The binder covers a mixed surface on its target, a bacterial NfeD-like C-terminal domain-containing protein. Strands supply mostly hydrophobic side chains and a tyrosine, while loops add a histidine and a glutamate. The binder is a 77-residue minibinder that meets this surface with two helices.

Target sequence: MLGEQEAMVLEVRSFDLHGVIYSDITVTYPDRTLEQARLGPEGVPDALRPGERVLVTRVAHMIISIRRP

Starting binder: SFEDLEAFYLQEQAFAKEAFLILYPLVRQGSPVLRETLEHYEELDRKLKRRWRRVKREYLNEKRRERGEPPLPEEDQ

Predicted structure:
């Protein structure tokens, strides 16, 4: 299994903790399953929005980063 | 709060440790794709650690300033 999977962003909530912007992100996969992740700025593209198509890097059952194709 | 930030950082470190325990044996078996994933996560982990050290230092200096103390000496840069 590859570490990257195609997904679509459904929801992004960002919050600022002492100048560090964390994001709660919900994605859906082609099989329509959902997954949520909380990622710091190092693992998320700037200004991620609902509706974007993205590549999600996963290890085990954890999303570790998201990038734009 | 800073305590919330610290908790998120500690969770990020716990996730990285779990991920490395899974990835290292699999990469040893010779998968090029998993090697790229491992290298990516190692770089991410380094960035997270650098960010944490900087933010914690800034927070500690804020508290020292409130107490009238000089800032911490510069870390090895």
């Amino acid at each position: 299994m590859l570490g990257e999977q195609e997904a679509m962003v459904l929801e992004v909530r960002s919050f600022d903790l002492h100048g560090v912007i964390y994001s709660d992100i919900t994605v859906t996969y082609p099989d329509r399953t959902l997954e949520q992740a909380r990622l710091g700025p190092e693992g998320v593209p700037d200004a991620l929005r609902p509706g974007e198509r993205v590549l999600v890097t996963r290890v085990a059952h954890m999303i570790i980063s998201i990038r734009r194709p | 709060s800073f305590e919330d930030l610290e908790a998120f950082y500690l969770q990020e470190q716990a996730f990285a440790k779990e991920a490395f325990l899974i990835l290292y044996p699999l990469v040893r078996q010779g998968s090029p794709v998993l090697r790229e994933t491992l290298e990516h996560y190692e770089e991410l982990d380094r960035k997270l650690k650098r960010r944490w050290r900087r933010v914690k230092r800034e927070y500690l200096n804020e508290k020292r300033r409130e107490r009238g103390e000089p800032p911490l000496p510069e870390e090895d840069q």

All structures and binding effects here are computed predictions, not experimental measurements. Residues belong to the binder unless marked as the target's.

## Step 1: Phe8 and His40

Q: What's the likely effect of glutamate in place of Phe8 and threonine in place of His40?

A: Likely a large loss in binding against the starting design, with no reliable bound structure. Phe8, on the first helix, lies against target Phe15, Leu17, Tyr22 and Arg38, while His40, on the second, hydrogen-bonds to target Ser65. Placing a charge in that mostly oily patch may be costly, but either mutation could be responsible.

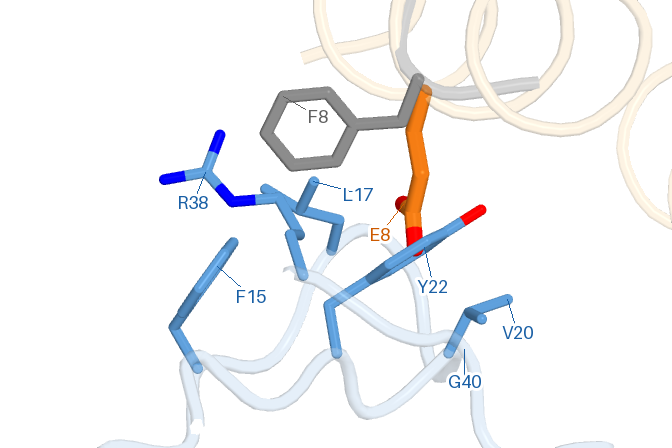
Glutamate (orange) in place of Phe8 (gray), overlaid on the earlier pose, with target Phe15, Leu17, Tyr22 and Arg38 in blue. Each close-up shows one of several predicted models, with close polar atoms joined by dashes; the description keeps to bonds found in a majority of the models.

## Step 2: Glu18

Q: Does the variant with tyrosine in place of Glu18 lose affinity?

A: Yes, predicted affinity falls sharply, and the binder's placement becomes uncertain. Glu18, on the first helix, only grazes target Met62, so its contacts do not explain the loss.

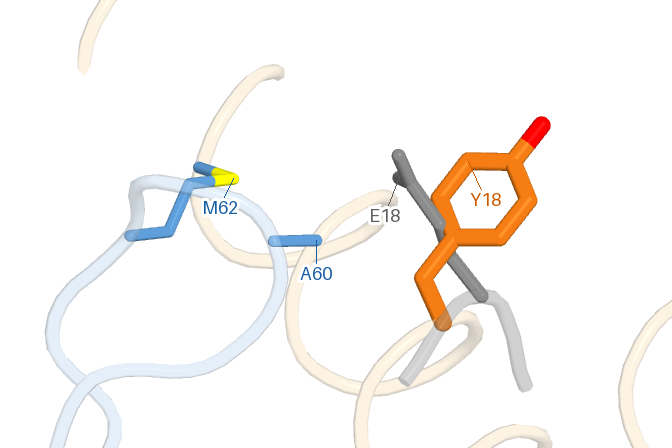
Tyrosine in place of Glu18, with target Ala60 and Met62.

## Step 3: Leu5 and Val33

Q: With threonine in place of Leu5 and alanine in place of Val33, is the binder a weaker or stronger partner?

A: Much weaker, the prediction suggests, with no dependable fit. Leu5 nestles among target Leu17, Val20 and Tyr22, and Val33 touches target Leu2. Both mutations remove hydrophobic surface, a plausible cost that cannot be pinned on either alone.

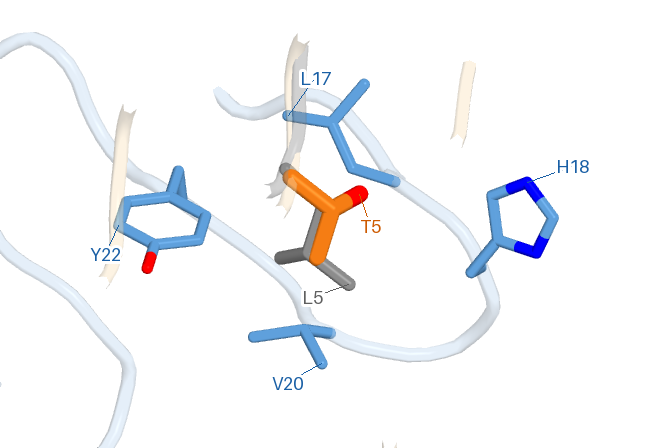
Threonine in place of Leu5, overlaid on the earlier pose, with target Leu17, Val20 and Tyr22.

## Step 4: Tyr41

Q: What's the likely effect of leucine in place of Tyr41?

A: A large predicted gain in binding. Both side chains reach target Ile64 from the second helix, but the smaller, nonpolar leucine may let its neighbours settle better. Ile22 now meets target Val59, His40 meets target Thr57 and Leu44 meets target Ile64, although Leu48 leaves target Glu42. This becomes the best design so far, and Leu41 carries forward.

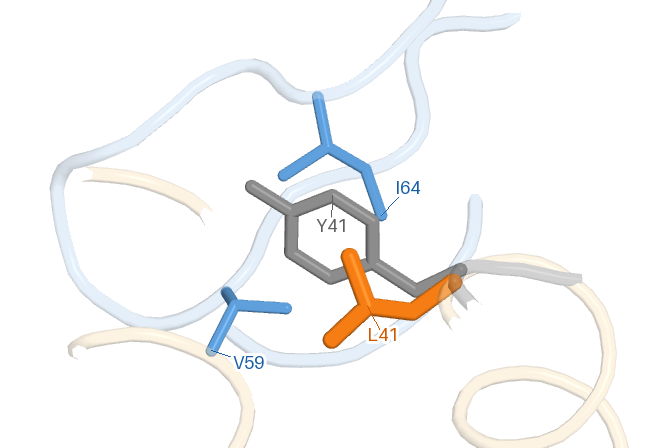
Leucine in place of Tyr41, with target Val59 and Ile64.

## Step 5: Leu44 and Arg51

Q: Is affinity lost with proline in place of Leu44 and lysine in place of Arg51?

A: Yes, a great deal in the model, and no convincing complex emerges. Leu44 rests on target Glu42 and Ile64. Arg51 touches target Val20, hydrogen-bonds to target Tyr22 and forms a salt bridge with target Glu42. Proline may disrupt the second helix, and lysine may fail to span arginine's partners, but their effects are not separated.

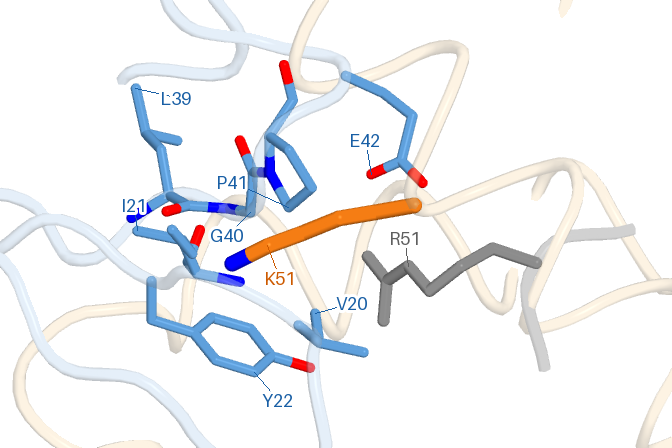
Lysine in place of Arg51, overlaid on the earlier pose, with target Val20, Tyr22 and Glu42.

## Step 6: Arg51

Q: Does isoleucine in place of Arg51 make a weaker or stronger partner?

A: Far weaker, by prediction, with no settled binding position. Isoleucine can supply neither the hydrogen bond to target Tyr22 nor the salt bridge to target Glu42, which probably explains the drop.

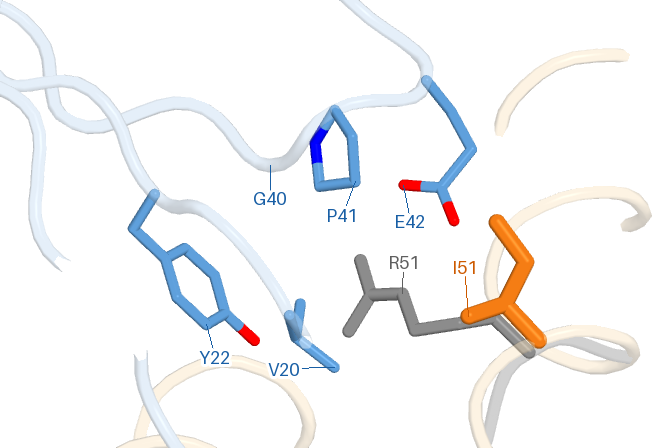
Isoleucine in place of Arg51, overlaid on the earlier pose, with target Val20, Tyr22 and Glu42.

## Step 7: Lys47

Q: What's the likely effect of arginine in place of Lys47?

A: Likely no real change. Both lay a positively charged side chain against target Glu42. Arginine adds a hydrogen bond to that residue's backbone without evident benefit, so Lys47 stays.

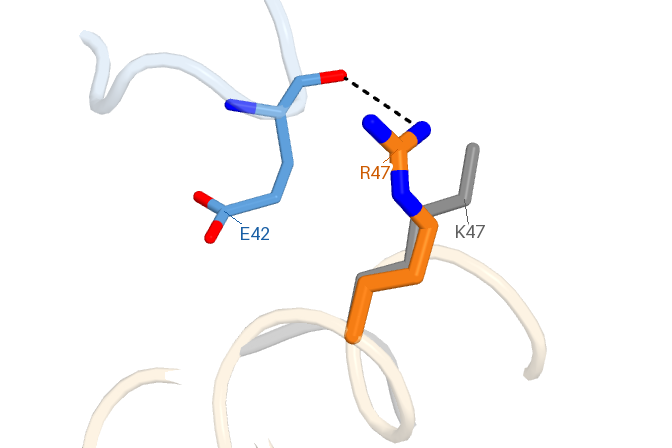
Arginine in place of Lys47, with target Glu42.

## Step 8: Ile22 and Leu23

Q: Does the binder lose affinity with asparagine in place of Ile22 and methionine in place of Leu23?

A: Yes, computed affinity is lost. Both original residues cover target Val59 from the first helix. Methionine still does, but asparagine shifts to target Ala60, and Ala19 also loses target Val59. Thinner hydrophobic cover there may outweigh new contacts elsewhere, including those of binder Phe15 with target Ile63 and Ile64.

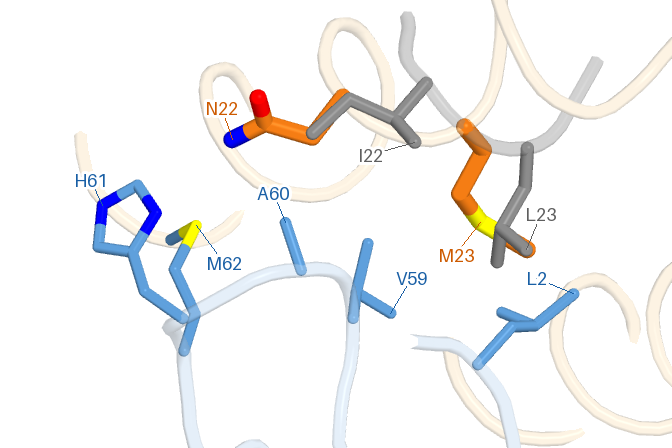
Asparagine in place of Ile22 and methionine in place of Leu23, with target Val59 and Ala60.

## Step 9: Val55

Q: Is the variant with tyrosine in place of Val55 a weaker or stronger partner?

A: Weaker, it appears from the model. Val55, on the second helix, just brushes target Val20. Tyrosine reaches target His18, while Phe2 and Tyr59 lose their hold on it. The ring may displace useful neighbours, even though Ser1 gains a backbone hydrogen bond to that histidine.

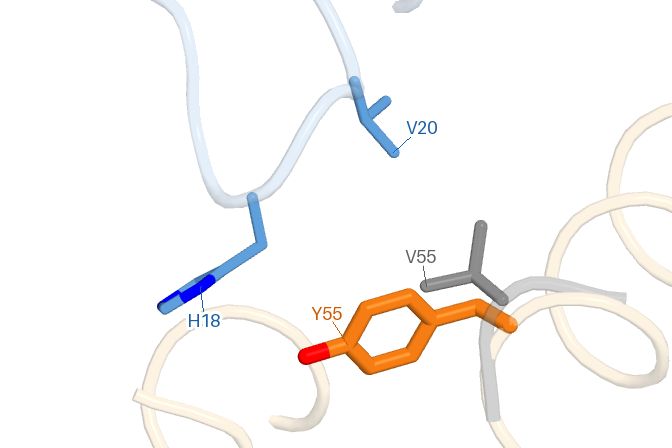
Tyrosine in place of Val55, with target His18 and Val20.

## Step 10: Asp4

Q: What is expected from glutamate in place of Asp4?

A: Likely little change in binding. The longer side chain keeps its charge and turns a glancing touch on target Leu17 into fuller contact, while Tyr59 slips off target His18. Asp4 is retained.

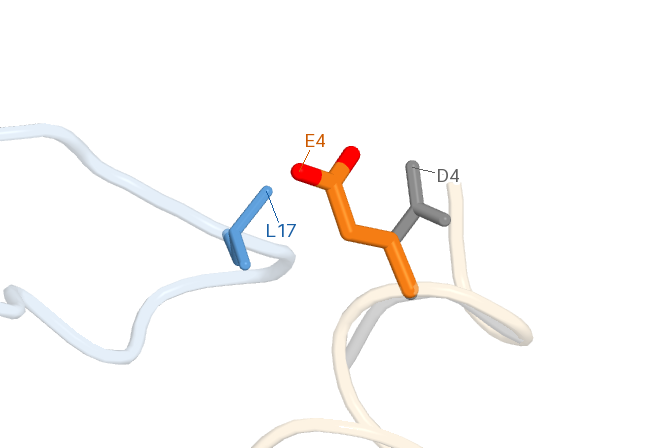
Glutamate in place of Asp4, with target Leu17.

## Step 11: Arg51

Q: Does phenylalanine in place of Arg51 cost affinity?

A: Yes, the predicted loss is large, and the binder cannot be placed reliably. The ring offers bulk but cannot reproduce arginine's polar bonds to target Tyr22 and Glu42, suggesting that filling the space is not enough.

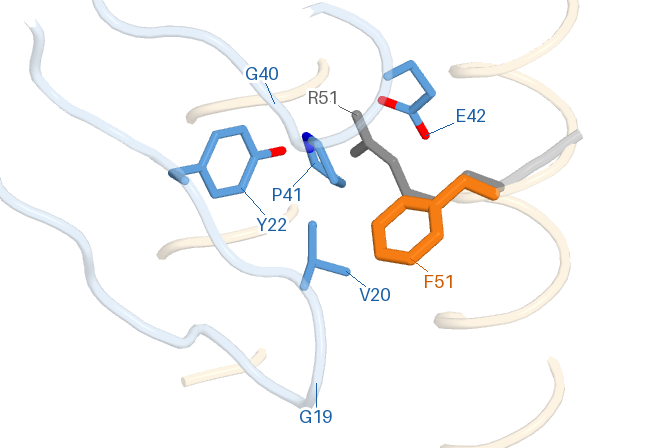
Phenylalanine in place of Arg51, overlaid on the earlier pose, with target Val20, Tyr22 and Glu42.

## Step 12: Phe8 and Phe15

Q: With alanine in place of Phe8 and asparagine in place of Phe15, is the binder a weaker or stronger partner?

A: Stronger, according to the prediction. Of Phe8's partners, alanine keeps only target Tyr22, and asparagine hardly reaches target Met62, where the old ring rested. However, Glu12 gains a hydrogen bond to the backbone of target Gly40, Leu5 reaches target His18, and Leu48 regains target Glu42. Phe2 loses its backbone hydrogen bond to target His18.

Less bulk may let the first helix seat better, though neither mutation can be credited alone. Both join Leu41 in the best design so far.

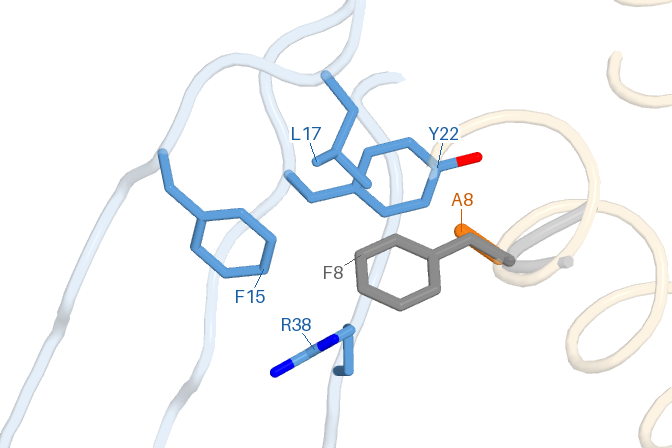
Alanine in place of Phe8, with target Phe15, Leu17, Tyr22 and Arg38.

## Step 13: Ala19 and Arg51

Q: What's the likely effect of valine in place of Ala19 and asparagine in place of Arg51?

A: A steep loss in predicted binding. Valine keeps alanine's contact with target Val59 and adds target Met62 and Ile64. Asparagine hydrogen-bonds to target Glu42 but gives up the salt bridge, along with target Val20 and Tyr22. The other Arg51 variants point to this as the cause, though crowding by valine remains possible.

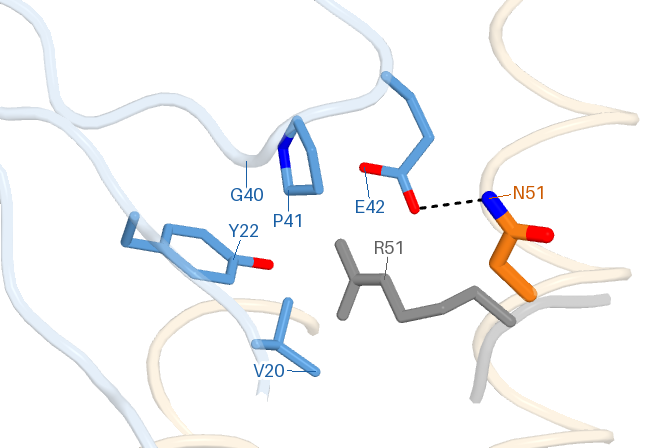
Asparagine in place of Arg51, with target Val20, Tyr22 and Glu42.

## Step 14: Leu21

Q: Does the variant with glycine in place of Leu21 lose affinity?

A: No, modelled affinity is about the same. Neither residue makes lasting contact with the target, which may explain the tolerance, although Glu12 loses its bond to target Gly40. Leu21 stays.

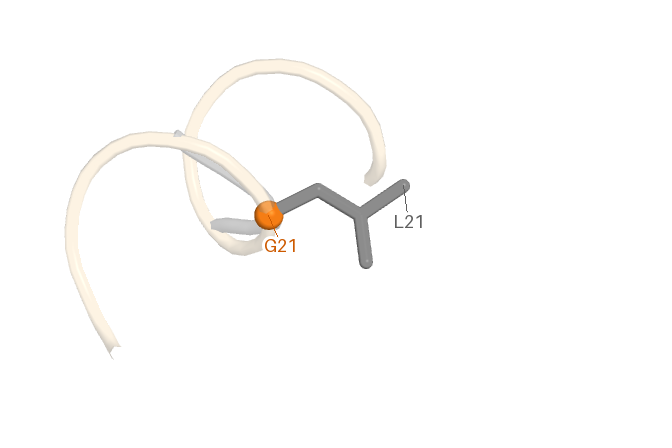
Glycine in place of Leu21, with no target residue near enough to draw.

## Step 15: Leu5

Q: Does valine in place of Leu5 make a weaker or stronger partner?

A: Apparently neither, as computed. Valine loses target Tyr22 but still touches target Leu17, His18 and Val20, so a smaller hydrophobic side chain seems sufficient. Leu5 is kept.

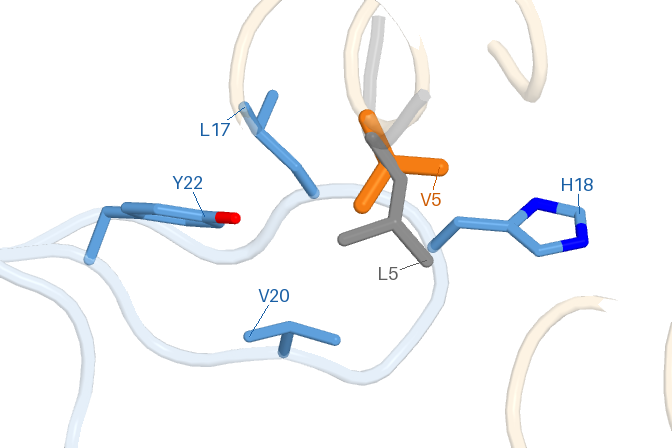
Valine in place of Leu5, with target Leu17, His18, Val20 and Tyr22.

## Step 16: His40

Q: What's the likely effect of arginine in place of His40?

A: No real change is predicted. Arginine trades histidine's contacts with target Thr57 and Ser65 for a salt bridge to target Glu4, but also lies against the positive target Arg67. Attraction and repulsion may roughly cancel, and His40 remains.

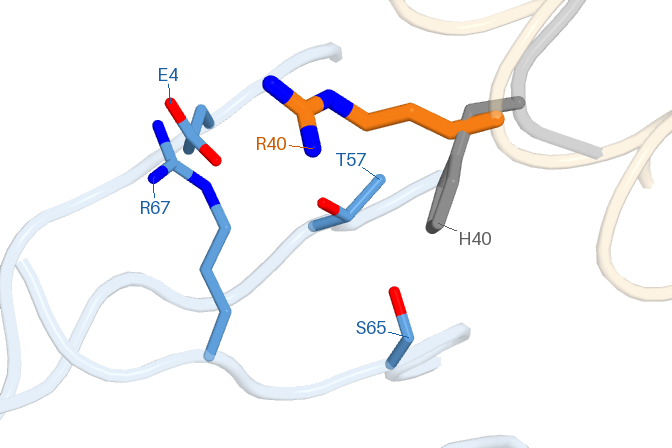
Arginine in place of His40, with target Glu4, Thr57, Ser65 and Arg67.

## What this target wants

The best design overall has leucine in place of Tyr41, alanine in place of Phe8 and asparagine in place of Phe15. It is predicted to bind far better than the start.

Final binder: SFEDLEAAYLQEQANAKEAFLILYPLVRQGSPVLRETLEHLEELDRKLKRRWRRVKREYLNEKRRERGEPPLPEEDQ

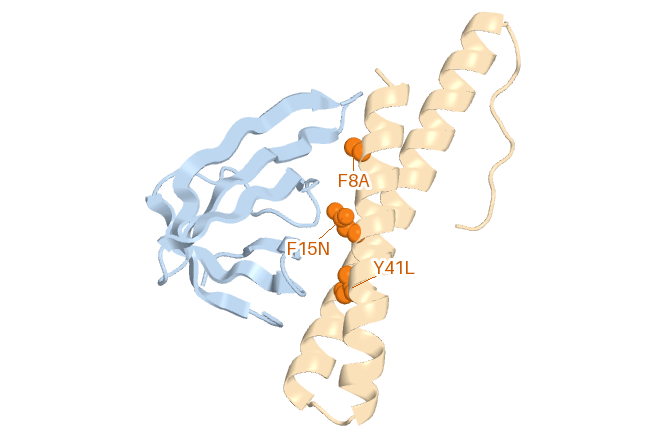
The final complex, with the target pale blue, the binder pale orange and side chains that differ from the start as orange spheres.

The predictions favor arginine at binder position 51, linking target Tyr22 and Glu42, and every variant without it fares far worse. Further hydrogen bonds run from Glu12 to target Tyr22 and Gly40, and from His40 to target Ser65, though position 40 also accepts arginine.

Around these bonds, they favor aliphatic side chains: leucine or valine at 5 against target Leu17 and Val20, the group of Ala19, Ile22 and Leu23 over target Val59, and leucines at 41 and 44 near target Ile64. Smaller residues at 8 and 15, taken together, are preferred to two phenylalanines.

They disfavor tyrosine at 18, 41 or 55. Paired mutations also suggest, less certainly, avoiding glutamate at 8, polar residues at 5 or 22, and proline at 44. An added contact does not by itself improve predicted binding, so weigh each against what its neighbours lose.